# A nanobody against a lipocalin-like protein from Leeuwenhoekiella

The starting design was a 118-residue nanobody (VHH) directed at a lipocalin-like domain-containing protein from Leeuwenhoekiella.

Target sequence: MYRFSFKSVNLLLGVLVLLTSCLEVKEDDRYPYTQDELMGAWETEIPLHQDEWTGITGVDLQANNQATIHLVDMSGAHEYTGSWEASGTQDLKVMEFSYDLKIEYTDPEMTRIHLGNVYVKDDQLVFSSSKLTLHKQE

Starting nanobody: QVQLVESGGGLVQAGGSLRLSCAASRSGSRIIRMGWYRQAPGKQRELVADIRRDGNTNYADSVKGRFTIARDNAKNTAYLQMNSLKPEDTAVYYCNAVDSYFDMELLWGQGTQVTVSS

Predicted starting complex, target first:
């Protein structure tokens, strides 16, 4: 994972360049997305864990911090209601873990809290670690 | 998806012992930390003990010396041995796991009632 921004390269060839300039590379992995920037329905046909054929296939991030989570597991497709929160400029954490986007839902057996560092590009919501890519729906 | 299977708990007299178990069900999970939190009626949920994959442990002061947490990494299972139980240990004990296989996922079990009678 690398990317160039105006803050670094950024611009340089063949040599590692440490960059802190404001125009070259987005140096921190976290952009402070607001609720409004993330709100919407985001879906994919490819599960988060493709080699297990299970995982999140979509999230509907709704007003009042309400969310609907779509996922597939070995028993089929499921839909759970839950909540979500964008951290924005705040340093929010669950336990000691920071996030750009928190999604929480409860299935019959447990409560699950998914903490993602994300970015939005070309109507895609991308989870930085897993590379799960969800496409904005109208 | 990772699921947590909780077992153990129940009613015991003061001075007695109980053992809680919590197993993560998915093979290949990277469960980097497992532990228990507890919540008594009218109180906030508090850490009891946790254990990391490398075996490092952390205990609340109120249980140190009486409770022991252990972990079998091959089975993704944690065990909480609770000795010298006191009425103030009465609470619902929630297994918590941190899975980092892809993105960070925090998992909370349904909870196990532990009741210590005097």
């Amino acid at each position: 994972m690398y990317r160039f921004s105006f803050k670094s390269v950024n611009l340089l060839l063949g040599v590692l360049v440490l960059l802190t300039s404001c125009l070259e590379v987005k140096e921190d992995d976290r952009y402070p997305y607001t609720q409004d920037e993330l709100m919407g329905a985001w879906e994919t046909e490819i599960p988060l864990h493709q080699d297990e054929w299970t995982g999140i296939t979509g999230v509907d991030l709704q007003a009042n911090n309400q969310a609907t989570i779509h996922l597939v597991d070995m028993s089929g497709a499921h839909e759970y209601t839950g909540s979500w929160e964008a951290s924005g400029t705040q340093d929010l954490k669950v336990m000691e873990f920071s996030y750009d986007l928190k999604i929480e839902y409860t299935d019959p057996e447990m409560t699950r809290i998914h903490l993602g560092n994300v970015y939005v590009k070309d109507d895609q919501l991308v989870f930085s670690s897993s590379k799960l890519t969800l496409h904005k729906q109208e | 998806q990772v699921q947590l299977v909780e077992s153990g708990g129940g009613l015991v007299q003061a001075g007695g012992s109980l053992r809680l178990s919590c197993a993560a069900s998915r093979s290949g999970s990277r469960i980097i930390r497992m532990g228990w939190y507890r919540q008594a009626p009218g109180k906030q949920r508090e850490l009891v003990a946790d254990i990391r994959r490398d075996g490092n442990t952390n205990y609340a002061d109120s249980v140190k010396g009486r409770f022991t947490i252990a972990r079998d990494n091959a089975k993704n299972t944690a065990y909480l041995q609770m000795n010298s139980l006191k009425p103030e240990d009465t609470a619902v004990y929630y297994c918590n796991a941190v899975d980092s296989y892809f993105d960070m996922e925090l998992l909370w079990g349904q909870g196990t009632q532990v009741t210590v009678s005097s």

Residues are numbered sequentially along each chain, not by an antibody convention. All structures and effects on binding come from a structure prediction model and are presumably reasonable estimates, but none was measured.

The nanobody laid its CDR3 alongside a target strand, with backbone hydrogen bonds joining binder M104, L106 and W108 to target L115, I113 and T111, respectively. Beside this pairing, binder side chains met a hydrophobic patch made of target V94, M95, F97 and L115. Binder R33 in CDR1 formed a salt bridge with target E96, and the nanobody's N-terminus rested near target M110 and R112.

Each mutant was made from the running best, initially this design, and compared with it. All changes were in the binder.

## The CDR3 strand

The L106H mutant was far inferior by the score. Leucine had packed against target V94, M95, F97 and L115 while its backbone paired with target I113. With histidine, the model found no reliable pose, suggesting that a flat, polar ring suited this greasy patch poorly.

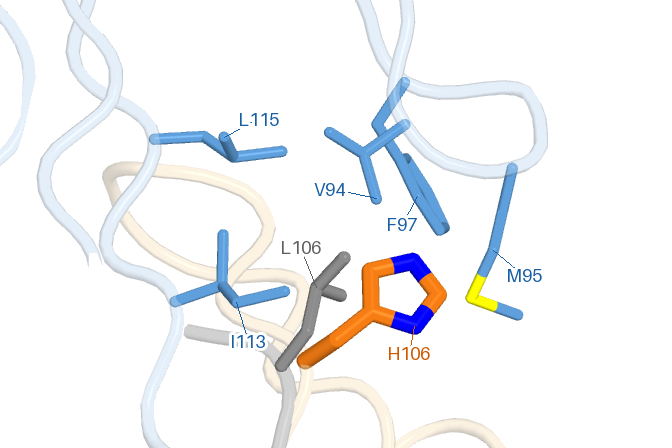
L106H overlaid on the earlier pose near target V94, M95, F97, I113 and L115, with the old side chain gray, the new one orange and target residues blue. Dashes in these pictures mark polar contacts in a single prediction; the text counts only contacts that most of the models share.

Y101W+L106K was predicted to bind much more weakly. Binder Y101 had only grazed target H49 and E52, whereas lysine brought a charge to the hydrophobic contacts of position 106. Burying that charge is a plausible cost, but the complex was uncertain and the two changes were not tested separately.

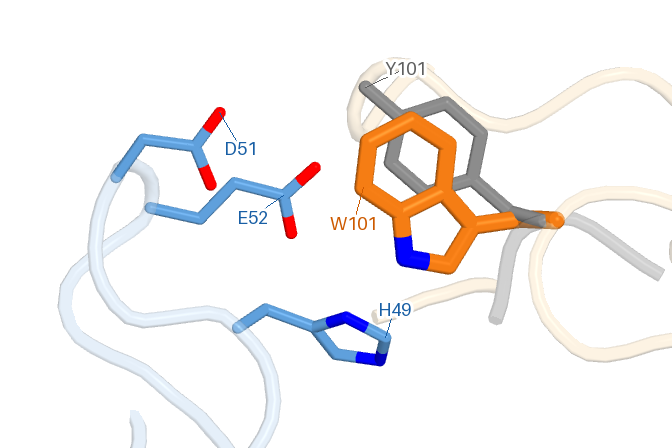
Y101W overlaid on the earlier pose near target H49, D51 and E52.

L107K also scored far below the running best. The leucine had lain against target M110 and R112, and the mutant had no dependable placement. Lysine probably offered the methionine a poorer nonpolar surface while bringing a positive charge close to the arginine.

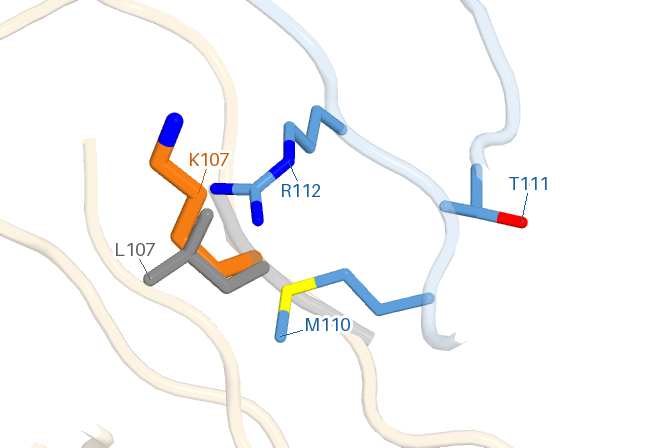
L107K overlaid on the earlier pose near target M110, T111 and R112.

For M104N, predicted binding was much weaker. Methionine had packed on target F97 and L115 and paired with the L115 backbone. No convincing pose emerged with asparagine, whose polar amide would be a poor partner for those side chains.

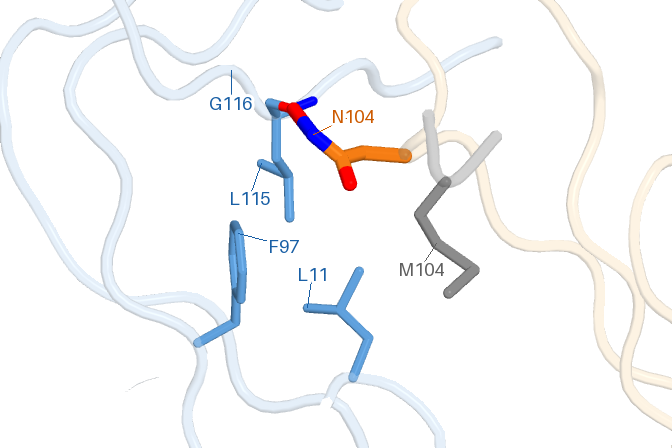
M104N with target F97, L115 and G116.

D103S was greatly inferior by the score. Aspartate had hydrogen-bonded to target H114 and to both the side chain and backbone of target S130, and had packed against target F127. The mutant could not be placed with confidence, perhaps because a single hydroxyl cannot sustain the network of a carboxylate.

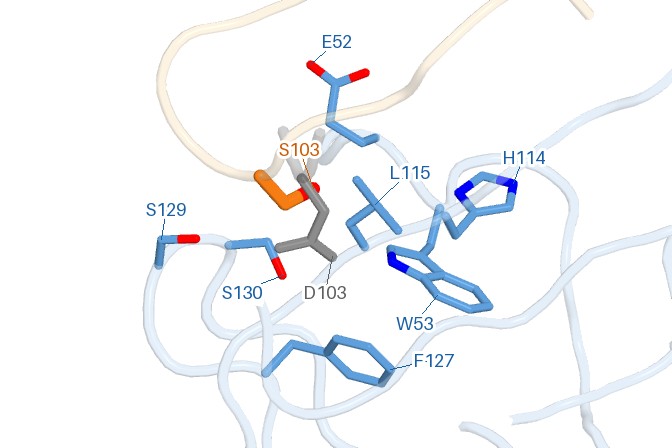
D103S with target H114, F127, S129 and S130.

M104S was likewise expected to bind far more weakly. Its pose was unreliable, and serine would leave very little nonpolar surface to replace methionine against target F97 and L115.

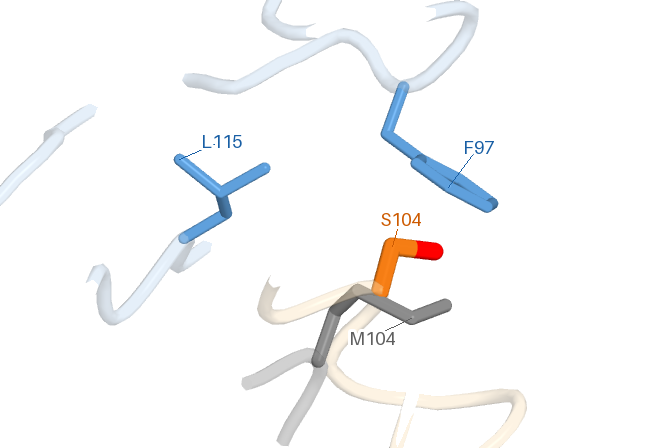
M104S overlaid on the earlier pose near target F97 and L115.

With L106N, the score fell far below that of the starting design, and no trustworthy complex was found. Asparagine is close to leucine in size and shape, which points to its polarity as the problem beside target V94, M95, F97 and L115.

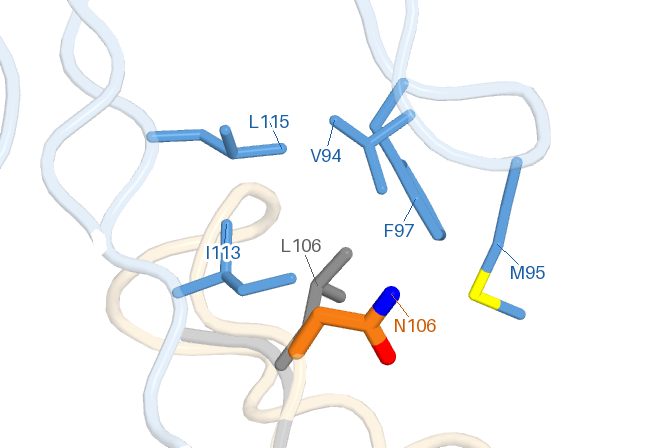
L106N overlaid on the earlier pose near target V94, M95, F97, I113 and L115.

F102Q+M104T was superior by the score and became the running best. Glutamine packed on target S130 as phenylalanine had, and threonine kept both the packing on target F97 and L115 and the backbone pairing. Binder E105 gained a hydrogen bond to target H114, while binder N96 left target M95 and binder L106 left target V94 and F97.

Unlike serine or asparagine, threonine has a methyl group and a β-branched shape that favors strands, which may explain why it was accommodated. Because the changes came together, neither can be credited alone.

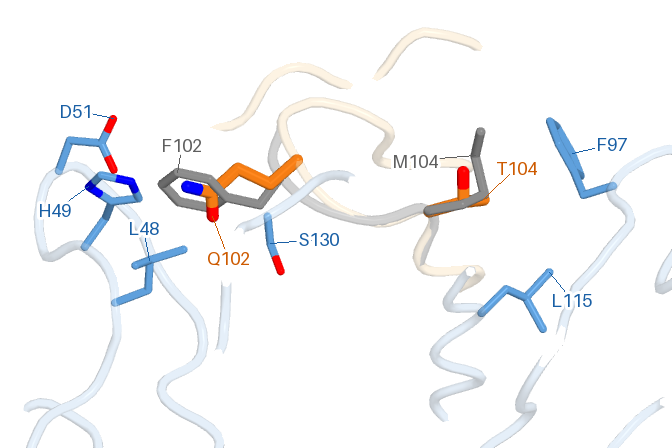
F102Q+M104T with target H49, F97, L115 and S130.

## CDR1 and the base of CDR3

G28D+V98L was predicted to bind far more weakly than the new running best, and its pose was uncertain. Binder G28 had made no consistent contact, while binder V98 had packed on target F97. Leucine may have crowded that ring, or replacing the flexible glycine may have distorted CDR1. The pair of changes leaves the cause open.

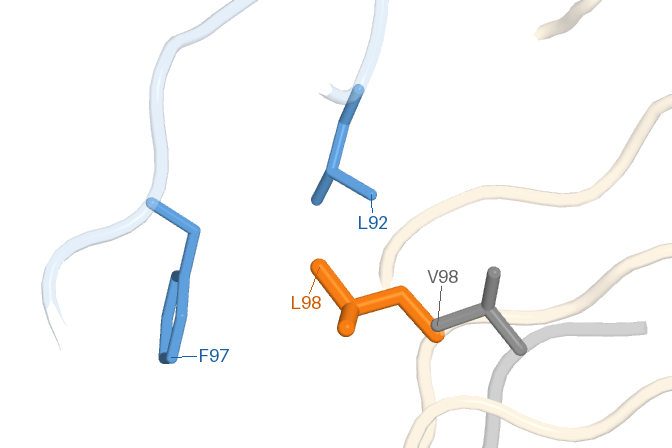
V98L with target L92 and F97.

S29L proved far inferior by the score and gave no credible pose. The serine had no stable contact with the target, so the contacts do not explain this result.

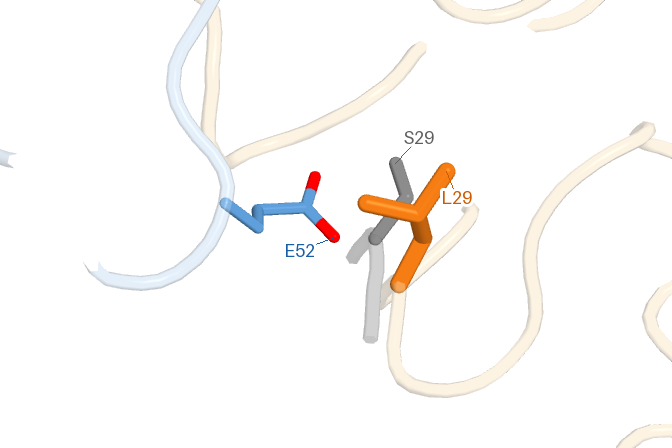
S29L overlaid on the earlier pose near target E52.

## CDR3 and the neighboring CDR2

Q102D was predicted to bind more tightly and was carried forward. Aspartate packed on target S130 just as glutamine had, and the differences appeared elsewhere. Binder R33 now touched target K93, and binder R52 touched target V94. Binder V98 moved from target F97 to L92, and binder L106 lost target L115. The shorter side chain may have let the loop settle differently, though its own contact does not explain the gain.

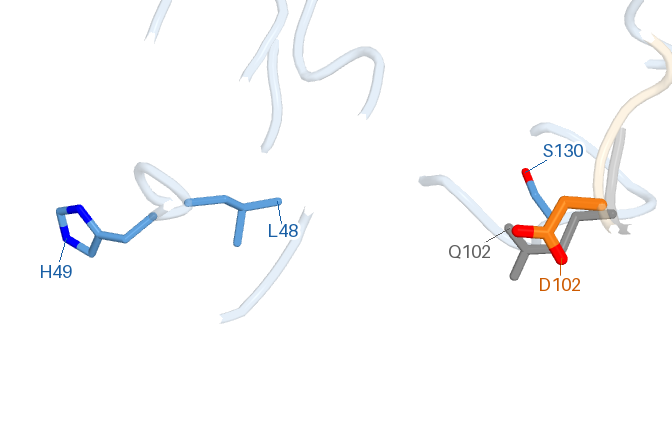
Q102D with target L48, H49 and S130.

D103R scored much worse than this running best and yielded no reliable complex. Arginine reverses the charge, is much longer, and donates hydrogen bonds where aspartate accepts them. Together with the serine result, this suggested that the pocket at target H114 and S130 favors a compact carboxylate.

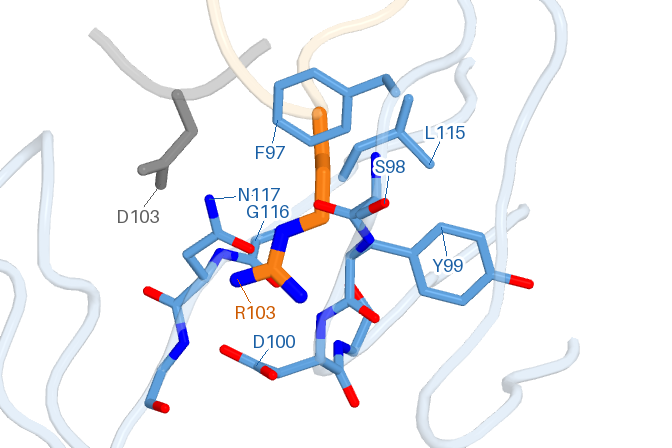
D103R overlaid on the earlier pose near target F97, L115 and G116.

For L106T, the prediction was much weaker binding. In the running best, the leucine now packed on target Q90, L92 and I113 and still paired with the I113 backbone. The threonine mutant had no well-defined pose. As with histidine and asparagine, added polarity was a likely cause, here combined with reduced bulk.

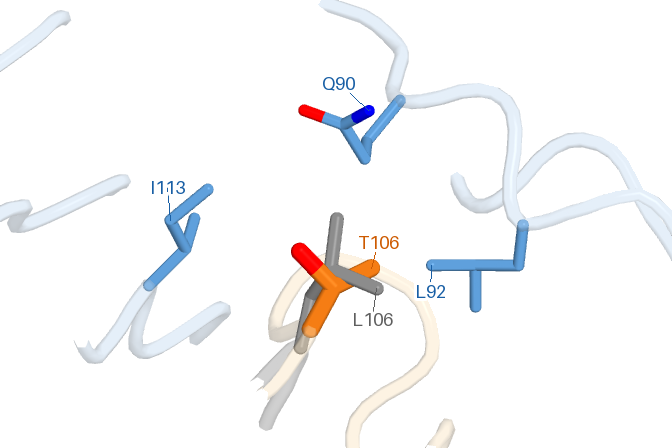
L106T overlaid on the earlier pose near target Q90, L92 and I113.

D50G, in CDR2, was far inferior by the score. The aspartate had only brushed target K93, and the mutant's placement was doubtful. Such a faint contact hardly accounts for the loss, although glycine might have removed a charge attraction or loosened the nanobody's own structure.

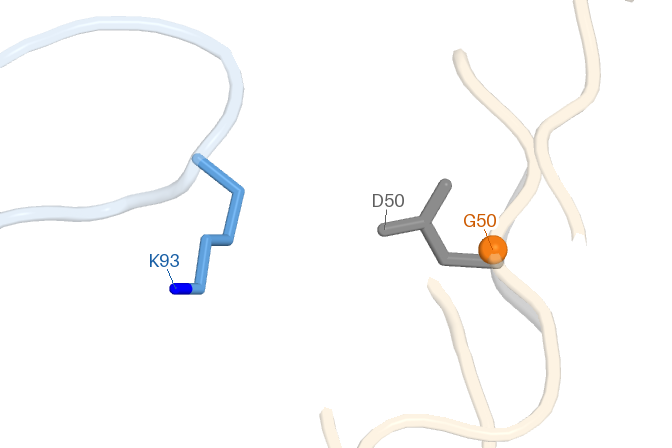
D50G overlaid on the earlier pose near target K93.

L106I was superior by the score and became the running best. Isoleucine kept the backbone pairing with target I113 but packed on target V94 and M95 instead of Q90, L92 and I113. Binder I32 gained target F97, binder Y37 gained target M95, and binder R33 regained its salt bridge with target E96. In exchange, R33 left target K93 and V94, and binder R52 left target V94.

Isoleucine is β-branched like threonine but as large and nonpolar as leucine. The series therefore suggests that hydrophobic bulk was the first requirement here, with branching a refinement.

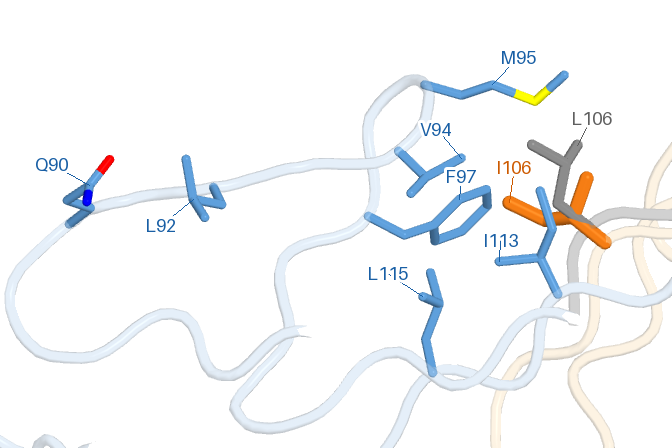
L106I with target Q90, L92, V94, M95 and I113.

D102S was about level with the running best by the score, so aspartate was retained. Serine packed on target S130 in the same way, implying that a negative charge was not essential at this position.

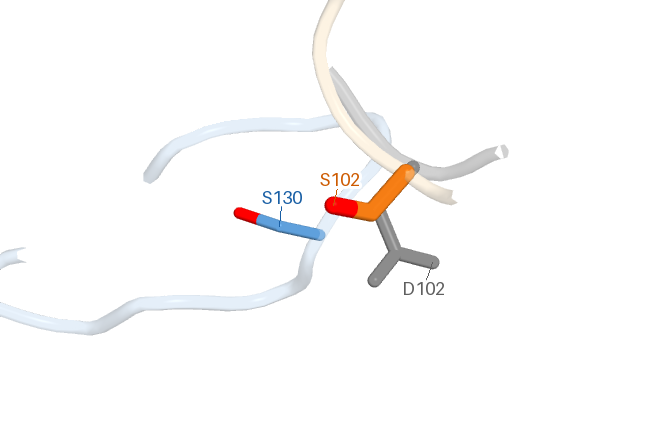
D102S with target S130.

## The complete interface

The best design overall differed from the start by F102D+M104T+L106I. It was far superior to the starting design by the score, and its interface was modelled with confidence.

Final nanobody: QVQLVESGGGLVQAGGSLRLSCAASRSGSRIIRMGWYRQAPGKQRELVADIRRDGNTNYADSVKGRFTIARDNAKNTAYLQMNSLKPEDTAVYYCNAVDSYDDTEILWGQGTQVTVSS

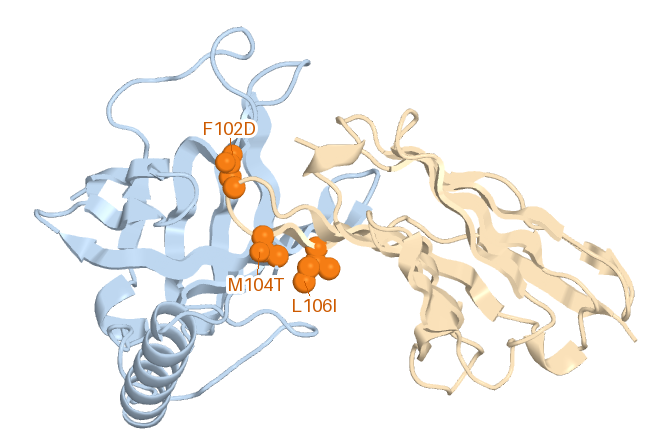
The final complex, with the target pale blue, the binder pale orange and the side chains that differ from the start shown as orange spheres.

## What the target wants from a binder

The predictions favor a binder strand whose positions 104, 106 and 108 pair with the backbone of target L115, I113 and T111. At binder 106 they favor a bulky aliphatic side chain facing target V94 and M95, with isoleucine ahead of leucine. Binder 104 appears to need some nonpolar surface for target F97 and L115, which threonine or methionine supplied.

On the other face of the strand, the predictions favor aspartate at binder 103 for target H114 and S130, and leucine at binder 107 for target M110 and R112. A small polar residue, aspartate or serine, suits binder 102. Supporting contacts in the final model included binder I32 and V98 on target F97, binder Y37 and W108 on target M95, binder R33 with target E96, and binder E105 with target H114.

The predictions argue against polar or charged residues at binder 106, serine or asparagine at 104, serine or arginine at 103, and lysine at 107. They also favor leaving binder S29 and D50 alone, since the changes tried there were costly even though these residues made little or no contact with the target.